Refining an antibody Fv against a DUF4276 family protein

The target is a DUF4276 family protein from Bacteroidota, or possibly one domain of it: MGELKCVLLSDGSSDKVLLSVIKWVLDNHFPKQSFDCEYADFSFLRNPPNNGDVSNRIQKAKLLYNFDVVFYHRDAEDRDAGVLAQRTQEIQHQTPPEYQNCLVCVVPIKMMEAWLLIDEEAIKCAAGNRNYKDKLNLPSVQRLESIPNPKEVLHELLKTVKGPKGKLNVHEAVHLVADYIEDFSPLKNLAAFQAFEKATIECVEAILANKK

The starting Fv, numbered sequentially along each chain, is: VH: EVQLQQSGPELVQPGASVKISCKTSGYTFSQMAMHWVKQSHGKSLEWIGGILPGYDVISYKQSFKDKATLTVDKSSSTAYMELNSLTSEDSAVYYCATNMFAYWGQGTLVTVSA VL: DILLTQSPAILSVSPGERVSFSCRASQSVSNYLHWFQQRINGSPRLLIEYVSKLRSGIPSRFSGSGSGTDFTLTINSVESEDIADYYCQQNNFNSSTFGSGTKLEIK

The two are predicted to dock like this:
């Protein structure tokens, strides 16, 4: 069975944090299938596609990475319960027909950082203080999708672990949180994660069926 | 080319149920939302709800939550809407429409006879 | 619920005239405002999406403008085939809303 190439695209973000989540889902559901996952970095192009230009960004990613599966990330960012589906149908609507069979939309509620608030030890390690003595007050999993600003919550936890006198590269630390999380299964209770997981399974199964 | 073909007109008695189909072609069914819209004679369009087949997401306008049930059959690329406990106020043309309402079915006339 | 109020309810114009359709939202819809045409006995047809983006195959005499709560559809030079009802729509998967509609008549 040949290797499948996956690419991650993100609107308005160069952060490849979601690759860890995507690889975990793929490995858990397809343990005998090899995947090569890349983040599509357009920052080096002379005329990079505009943020939110779904069609152009997918076409450029195909040329640069020759993917079998494209994961398109867009944060929900709104407290409206229907925003997950709205962002998904917007991406699908703007996706060229030739790529619709290999598209998976990734729409975290309210933003991707909500999916990182599940592992106290990963946060301590990422902040560079694995032996931090106090228990972190992580939000309950059931509340993750209700947090108004999960990014701020995560950043404050990282700063708290680092301490008032420590210097912390918060953006690098967020990356490390994703790298240190070994088990994303707590996210299976989240509506946005369930949707992403189901779409991933169906897309990959269909691709594998067609390659036979 | 995207095409939506709806089931034919329905004449039904009050209290009955009806199930309208919307068969699709020309796109990947799991990658398009399907919406349902009501239009009573001489009135504006009213959104009933939508379903996102590949993501198992369904949403209803609040006033239709107890009236309509949206389902899909992925193997036949067909969306369904069932309307229950019909009254004369449910007499209307019902449309299916895709993502962002870019493509519409031809409409299905439902008439609830008094 | 977001309410979309269209005015006037009926527009009567002569062929070749410029006509504008008004749509006002009860709260901001950002740029998620779209326009539809419905000819008699026909299905709705998407004309303009995201305020001003003209759909492929729609004549260039149609245009859209506005932001936030106030939006306008314009036909630069009305033709007889433009006789129809026109609807604005805000599209949120969980709460999509259509406007009250404006009927275009030719004198």
């Amino acid at each position: 069975m040949g290797e499948l190439k996956c690419v991650l695209l993100s609107d308005g973000s160069s952060d490849k944090v979601l690759l860890s989540v995507i690889k975990w889902v793929l490995d858990n559901h397809f343990p005998k299938q090899s995947f090569d996952c890349e983040y599509a970095d357009f920052s080096f192009l002379r005329n990079p596609p505009n943020n939110g230009d779904v069609s152009n960004r997918i076409q450029k990613a195909k040329l640069l990475y020759n993917f079998d599966v494209v994961f398109y990330h867009r944060d929900a960012e709104d407290r409206d319960a229907g925003v997950l589906a709205q962002r998904t149908q917007e991406i699908q609507h703007q996706t060229p027909p030739e790529y619709q069979n290999c598209l998976v939309c990734v729409v975290p509620i309210k933003m991707m950082e909500a999916w990182l608030l599940i592992d106290e030890e990963a946060i301590k390690c990422a902040a560079g203080n694995r032996n931090y003595k106090d228990k972190l007050n992580l939000p309950s999993v059931q509340r993750l999708e209700s947090i108004p600003n999960p990014k701020e919550v995560l950043h404050e936890l990282l700063k708290t672990v680092k301490g008032p006198k420590g210097k912390l590269n918060v953006h690098e630390a967020v990356h490390l949180v994703a790298d240190y999380i070994e088990d994303f299964s707590p996210l299976k209770n989240l509506a946005a994660f369930q949707a992403f997981e189901k779409a991933t399974i169906e897309c990959v199964e269909a691709i594998l069926a067609n390659k036979k | 080319e995207v095409q939506l073909q709806q089931s034919g007109p329905e004449l039904v008695q009050p209290g009955a149920s009806v199930k309208i189909s919307c068969k699709t072609s020309g796109y990947t069914f799991s990658q398009m939302a399907m919406h349902w819209v009501k239009q009573s004679h001489g009135k504006s369009l009213e959104w009933i709800g939508g379903i996102l087949p590949g993501y198992d997401v369904i949403s209803y306008k609040q006033s239709f939550k107890d009236k309509a049930t949206l389902t899909v059959d992925k193997s036949s690329s067909t969306a369904y809407m069932e309307l229950n406990s019909l009254t004369s106020e449910d007499s209307a043309v019902y449309y299916c429409a895709t993502n962002m309402f870019a493509y519409w079915g031809q409409g299905t006339l439902v008439t609830v006879s008094a | 619920d977001i309410l979309l109020t269209q005015s006037p309810a009926i527009l009567s114009v002569s062929p070749g005239e410029r006509v504008s359709f008004s749509c006002r939202a009860s709260q901001s819809v950002s740029n998620y405002l779209h326009w539809f045409q419905q000819r008699i006995n026909g299905s709705p047809r998407l004309l303009i999406e995201y305020v001003s983006k003209l759909r492929s195959g729609i004549p260039s005499r149609f245009s859209g403008s506005g932001s936030g709560t106030d939006f306008t559809l314009t036909i630069n030079s009305v033709e007889s085939e433009d006789i129809a009802d026109y609807y604005c729509q805000q599209n949120n998967f969980n709460s999509s809303t259509f406007g009250s509609g404006t009927k275009l008549e030719i004198k």

All structures and binding effects here come from computer prediction, not laboratory testing.

Step 1. In the starting Fv, our first working design, VH Y55 in CDR-H2 packs against target T88, C105, A195 and A199 and hydrogen-bonds to the C105 backbone. Does VH Y55T improve binding, or is it a liability?

Result: A severe predicted liability. No reliable pose emerges. Threonine is probably too short to fill this site between two helices and a strand.

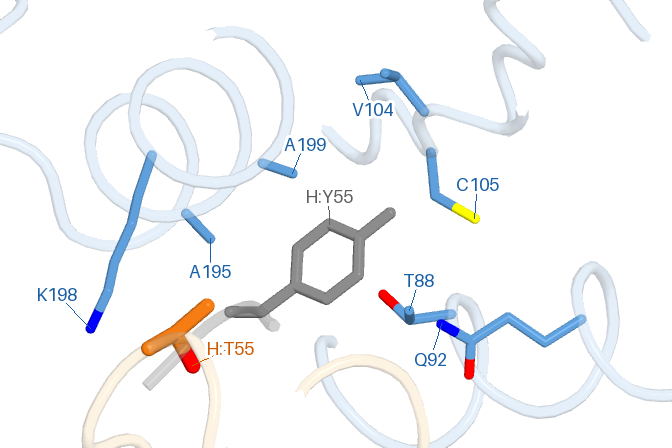
VH Y55T near target T88, C105, A195 and A199, with the old side chain gray, the new one orange and the target blue. In every panel, a dashed line is a polar contact in that particular model; the text goes by what most predictions agree on, which may be fewer bonds.

Step 2. Consider VH S30R/Y55S/D56Q. Besides Y55, it replaces S30, which grazes target Q92, and D56, which forms a salt bridge with target K198. Does it raise, lower or preserve binding?

Result: It sharply lowers predicted binding. The Fv finds no dependable placement. Losing the tyrosine could suffice, though the three effects cannot be separated.

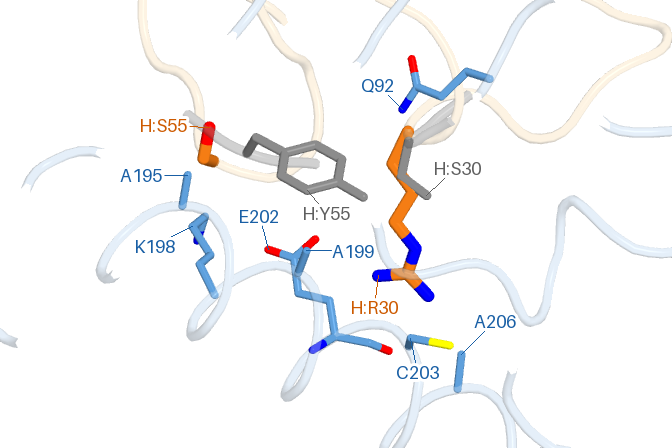
VH Y55S/S30R, overlaid on the earlier pose, near target Q92, K198, A199 and E202.

Step 3. VH L52 rests on target A85 and T88, VL Y50 brushes target E90 and Q94, and the VL N91 backbone hydrogen-bonds to target Q86. How would VH L52F with VL Y50L/N91Q fare against the working design?

Result: Likely worse. VH F52 meets target A85 and Q89, VL L50 has no stable contact, and VL Q91 only skims target Q89. The pose shifts, gaining contacts with target E202 but breaking VH Y55's hydrogen bond, perhaps because phenylalanine is too bulky here.

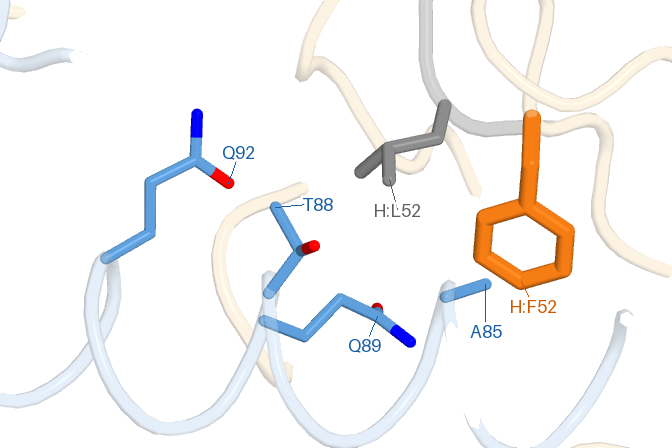
VH L52F beside target A85, T88 and Q89.

Step 4. VL N94 in CDR-L3 lies against target G82, in a loop. Would you estimate that VL N94D strengthens, weakens or preserves binding?

Result: Strengthens, by this estimate, and the replacement joins the working design. The aspartate only brushes target A81, while neighboring VL F93 gains packing on target Q89. These contacts do not clearly explain the gain.

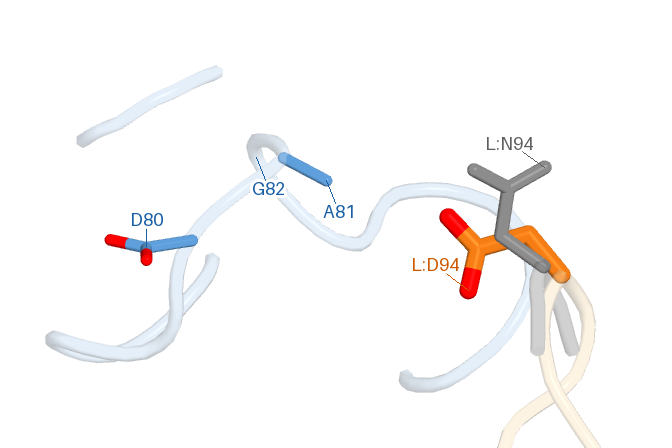
VL N94D beside target D80, A81 and G82.

Step 5. VH Q31 hydrogen-bonds to target Q92 and the L103 backbone and packs on target Q100. VH V57 touches target A85, and VL D94 grazes target A81. Would skipping VH Q31S/V57D with VL D94N mean missing a better binder?

Result: No, predicted binding falls steeply. No pose is convincing. Shortening the glutamine, putting charge against alanine and undoing step 4 may each contribute.

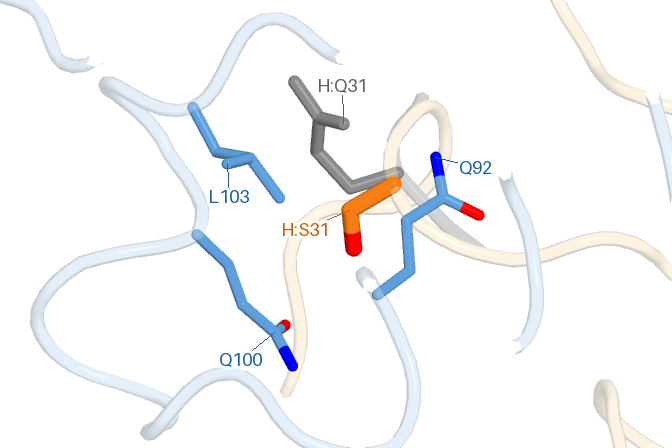
VH Q31S, overlaid on the earlier pose, near target Q92, Q100 and L103.

Step 6. VH T28 contacts target Q100 and N101, while VH L52 and Y55 flank target T88. Is VH T28N/L52V/Y55I an improvement or a liability?

Result: A major liability in the model. The pose becomes uncertain. Isoleucine is hydrophobic but lacks tyrosine's reach and hydroxyl, a plausible cause, though the other replacements may share the blame.

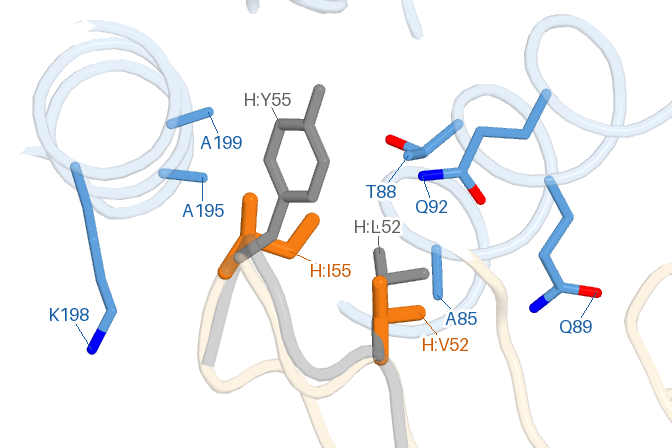
VH Y55I/L52V near target A85, T88, A195 and A199.

Step 7. Consider VL N91S, where the asparagine now only skims target Q86 and Q89. Does binding rise, fall or hold?

Result: It is predicted to hold, and the replacement is not kept. The serine's backbone hydrogen-bonds to target R87, and VH Y27 gains bonds to target Q92 and Q100, but VH N99 loses its bonds to target H93. The changes seem to cancel.

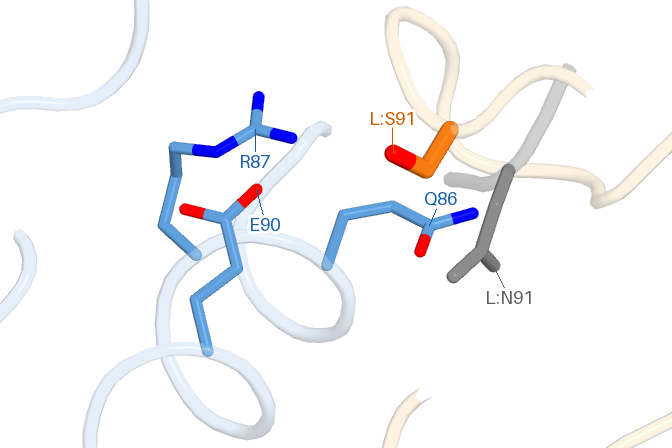
VL N91S near target Q86, R87 and E90, with the old binder overlaid on the new pose.

Step 8. VL N92 packs on target Q86, VL F93 covers target A85, Q86 and Q89, and VH Y55 sits in its usual site. How would VH Y55E with VL N92I/F93M compare with the working design?

Result: Likely far worse. No trustworthy pose remains. Glutamate probably suits the largely nonpolar tyrosine site poorly, which obscures any VL effects.

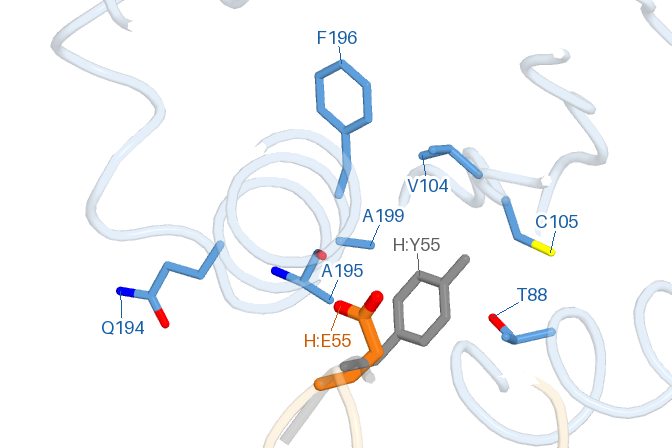
VH Y55E, overlaid on the earlier pose, near target T88, C105, A195 and A199.

Step 9. VH Q31 bonds to target Q92 and L103, VH M32 lightly touches target Q92 and Q100, and VH N99 bonds to target H93. What is your estimate for VH Q31N/M32Y/N99G: stronger, weaker or unchanged?

Result: About unchanged, by this estimate, so the working design stays. The pose differs, however: VH N31 and Y32 lie against target P148, and VH G99 makes no lasting contact. This tie says little about what the original site tolerates.

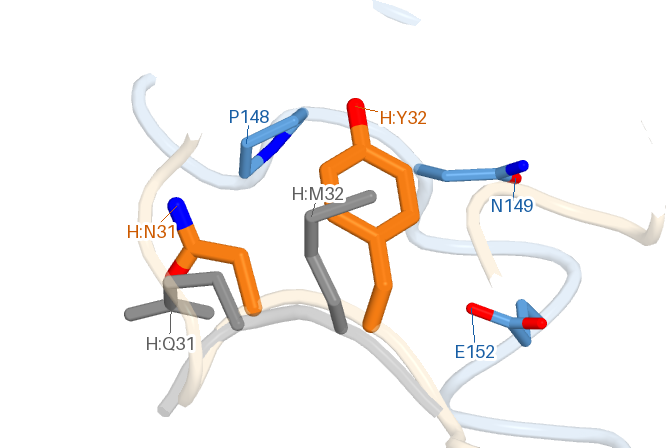
VH Q31N/M32Y near target P148, N149 and E152, with the old binder overlaid on the new pose.

Step 10. VH G54 grazes target K198, A199 and E202, VL N91 skims target Q86 and Q89, and VL N92 packs on target Q86. Would skipping VH G54A with VL N91S/N92R mean missing a better binder?

Result: Yes, it is predicted to bind better, and all three enter the working design. VH A54 forms a backbone-to-backbone hydrogen bond with target A199, the VL S91 backbone bonds to target R87, and VL R92 lightly touches target D78, V83 and R87. VL Y32 and S96 gain contacts with target R87 and Q86 respectively, while VL F93 loses some packing. Since N91S alone was neutral, the gain probably needs at least one of the other replacements.

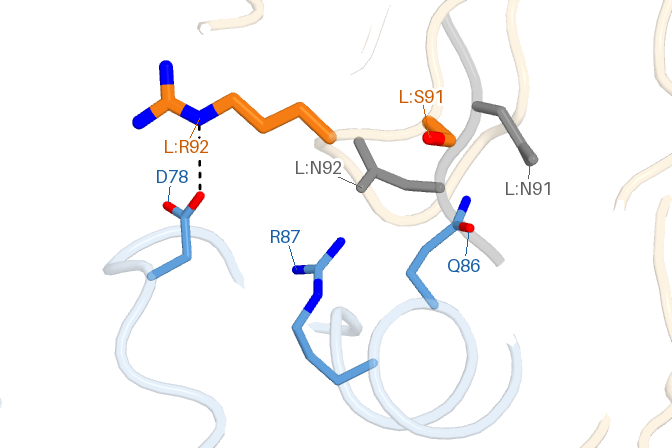
VL N92R/N91S near target D78, Q86 and R87, with the old binder overlaid on the new pose.

Step 11. VH Y55 still contacts target T88, C105, A195 and A199. Does VH Y55V help or hinder binding?

Result: It greatly hinders predicted binding. No credible pose is found. As with threonine, a short branched side chain probably leaves the site unfilled and the C105 backbone out of reach.

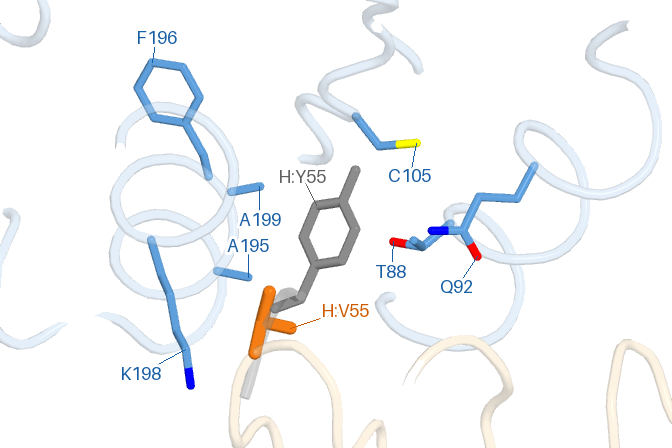
VH Y55V near target T88, C105, A195 and A199.

Step 12. Consider VH M100S in CDR-H3, where methionine lies across target Q89, E90 and H93. Does it raise, lower or preserve binding?

Result: It lowers predicted binding by a wide margin. Serine reaches only target H93, and the bond from VL S96 to target Q86 disappears. Methionine's length seems needed to cover this stretch of helix.

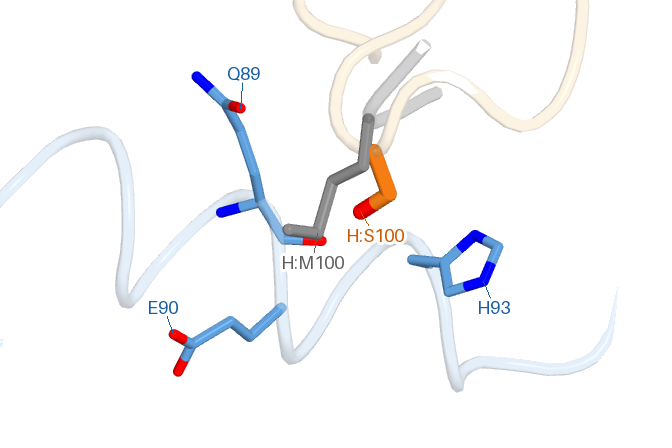
VH M100S beside target Q89, E90 and H93.

Step 13. VL Y50 in CDR-L2 makes glancing contact with target E90. How would VL Y50Q fare against the working design?

Result: Likely on par, and it is not adopted. Glutamine just brushes target Q94, suggesting a peripheral position.

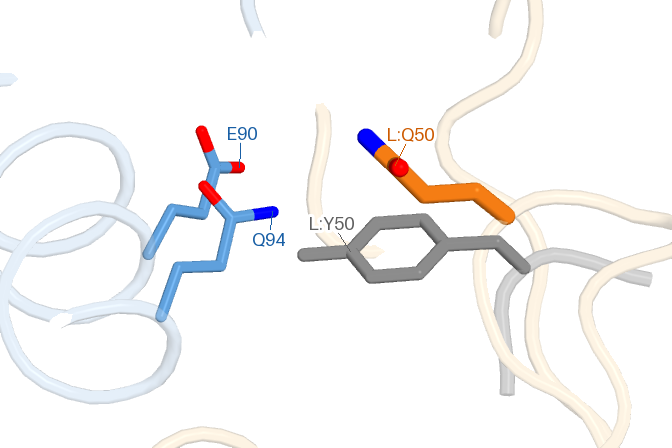
VL Y50Q near target E90 and Q94.

Step 14. VH A33 packs on target Q89, VH N99 packs on target H93, and VL Y50 grazes target E90. Would you expect VH A33N/N99H with VL Y50N to strengthen, weaken or preserve binding?

Result: Weaken, by this estimate, so it is set aside. VH N33 keeps target Q89 and bonds to target Q92, and the VH H99 backbone bonds to target H93. VL N50 has no consistent contact, and VL D94 loses packing on target G82. Larger VH side chains may crowd the helix, but no single cause is isolated.

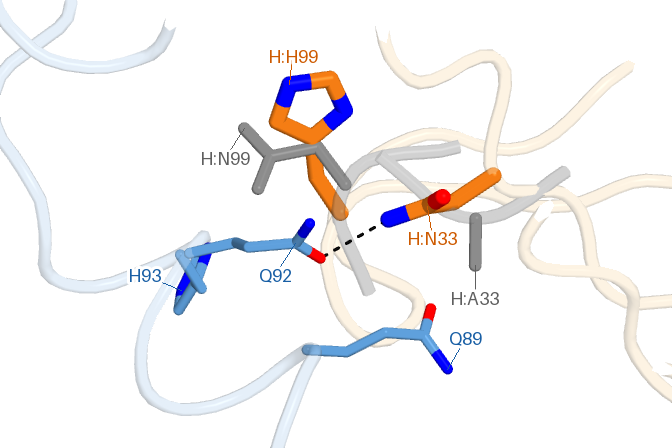
VH A33N/N99H beside target Q89, Q92 and H93.

The best design overall comes from step 10 and carries VH G54A with VL N91S/N92R/N94D: VH: EVQLQQSGPELVQPGASVKISCKTSGYTFSQMAMHWVKQSHGKSLEWIGGILPAYDVISYKQSFKDKATLTVDKSSSTAYMELNSLTSEDSAVYYCATNMFAYWGQGTLVTVSA VL: DILLTQSPAILSVSPGERVSFSCRASQSVSNYLHWFQQRINGSPRLLIEYVSKLRSGIPSRFSGSGSGTDFTLTINSVESEDIADYYCQQSRFDSSTFGSGTKLEIK

It is predicted to bind far better than the start, with moderate confidence in the interface.

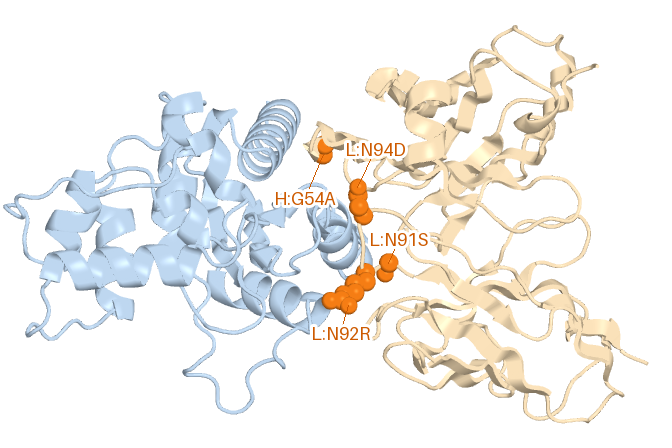
The final complex, with the target pale blue, the binder pale orange and side chains changed from the start as orange spheres.

The predictions favor two anchors. One is tyrosine at VH 55, filling the site formed by target T88, C105, A195 and A199 and bonding to the C105 backbone. Every variant without it fares far worse, though no other aromatic is tested. The other is a long hydrophobic side chain, methionine at VH 100, across target Q89, E90 and H93.

Around these, the models favor aspartate at VL 94 near target G82 and, as a set, alanine at VH 54 with serine and arginine at VL 91 and 92. Evidence for keeping VH Q31, A33 and L52 is weaker, coming only from combined replacements, while VL 50 tolerates glutamine. Avoid shrinking either anchor, and do not assume that extra hydrogen bonds mean better predicted binding.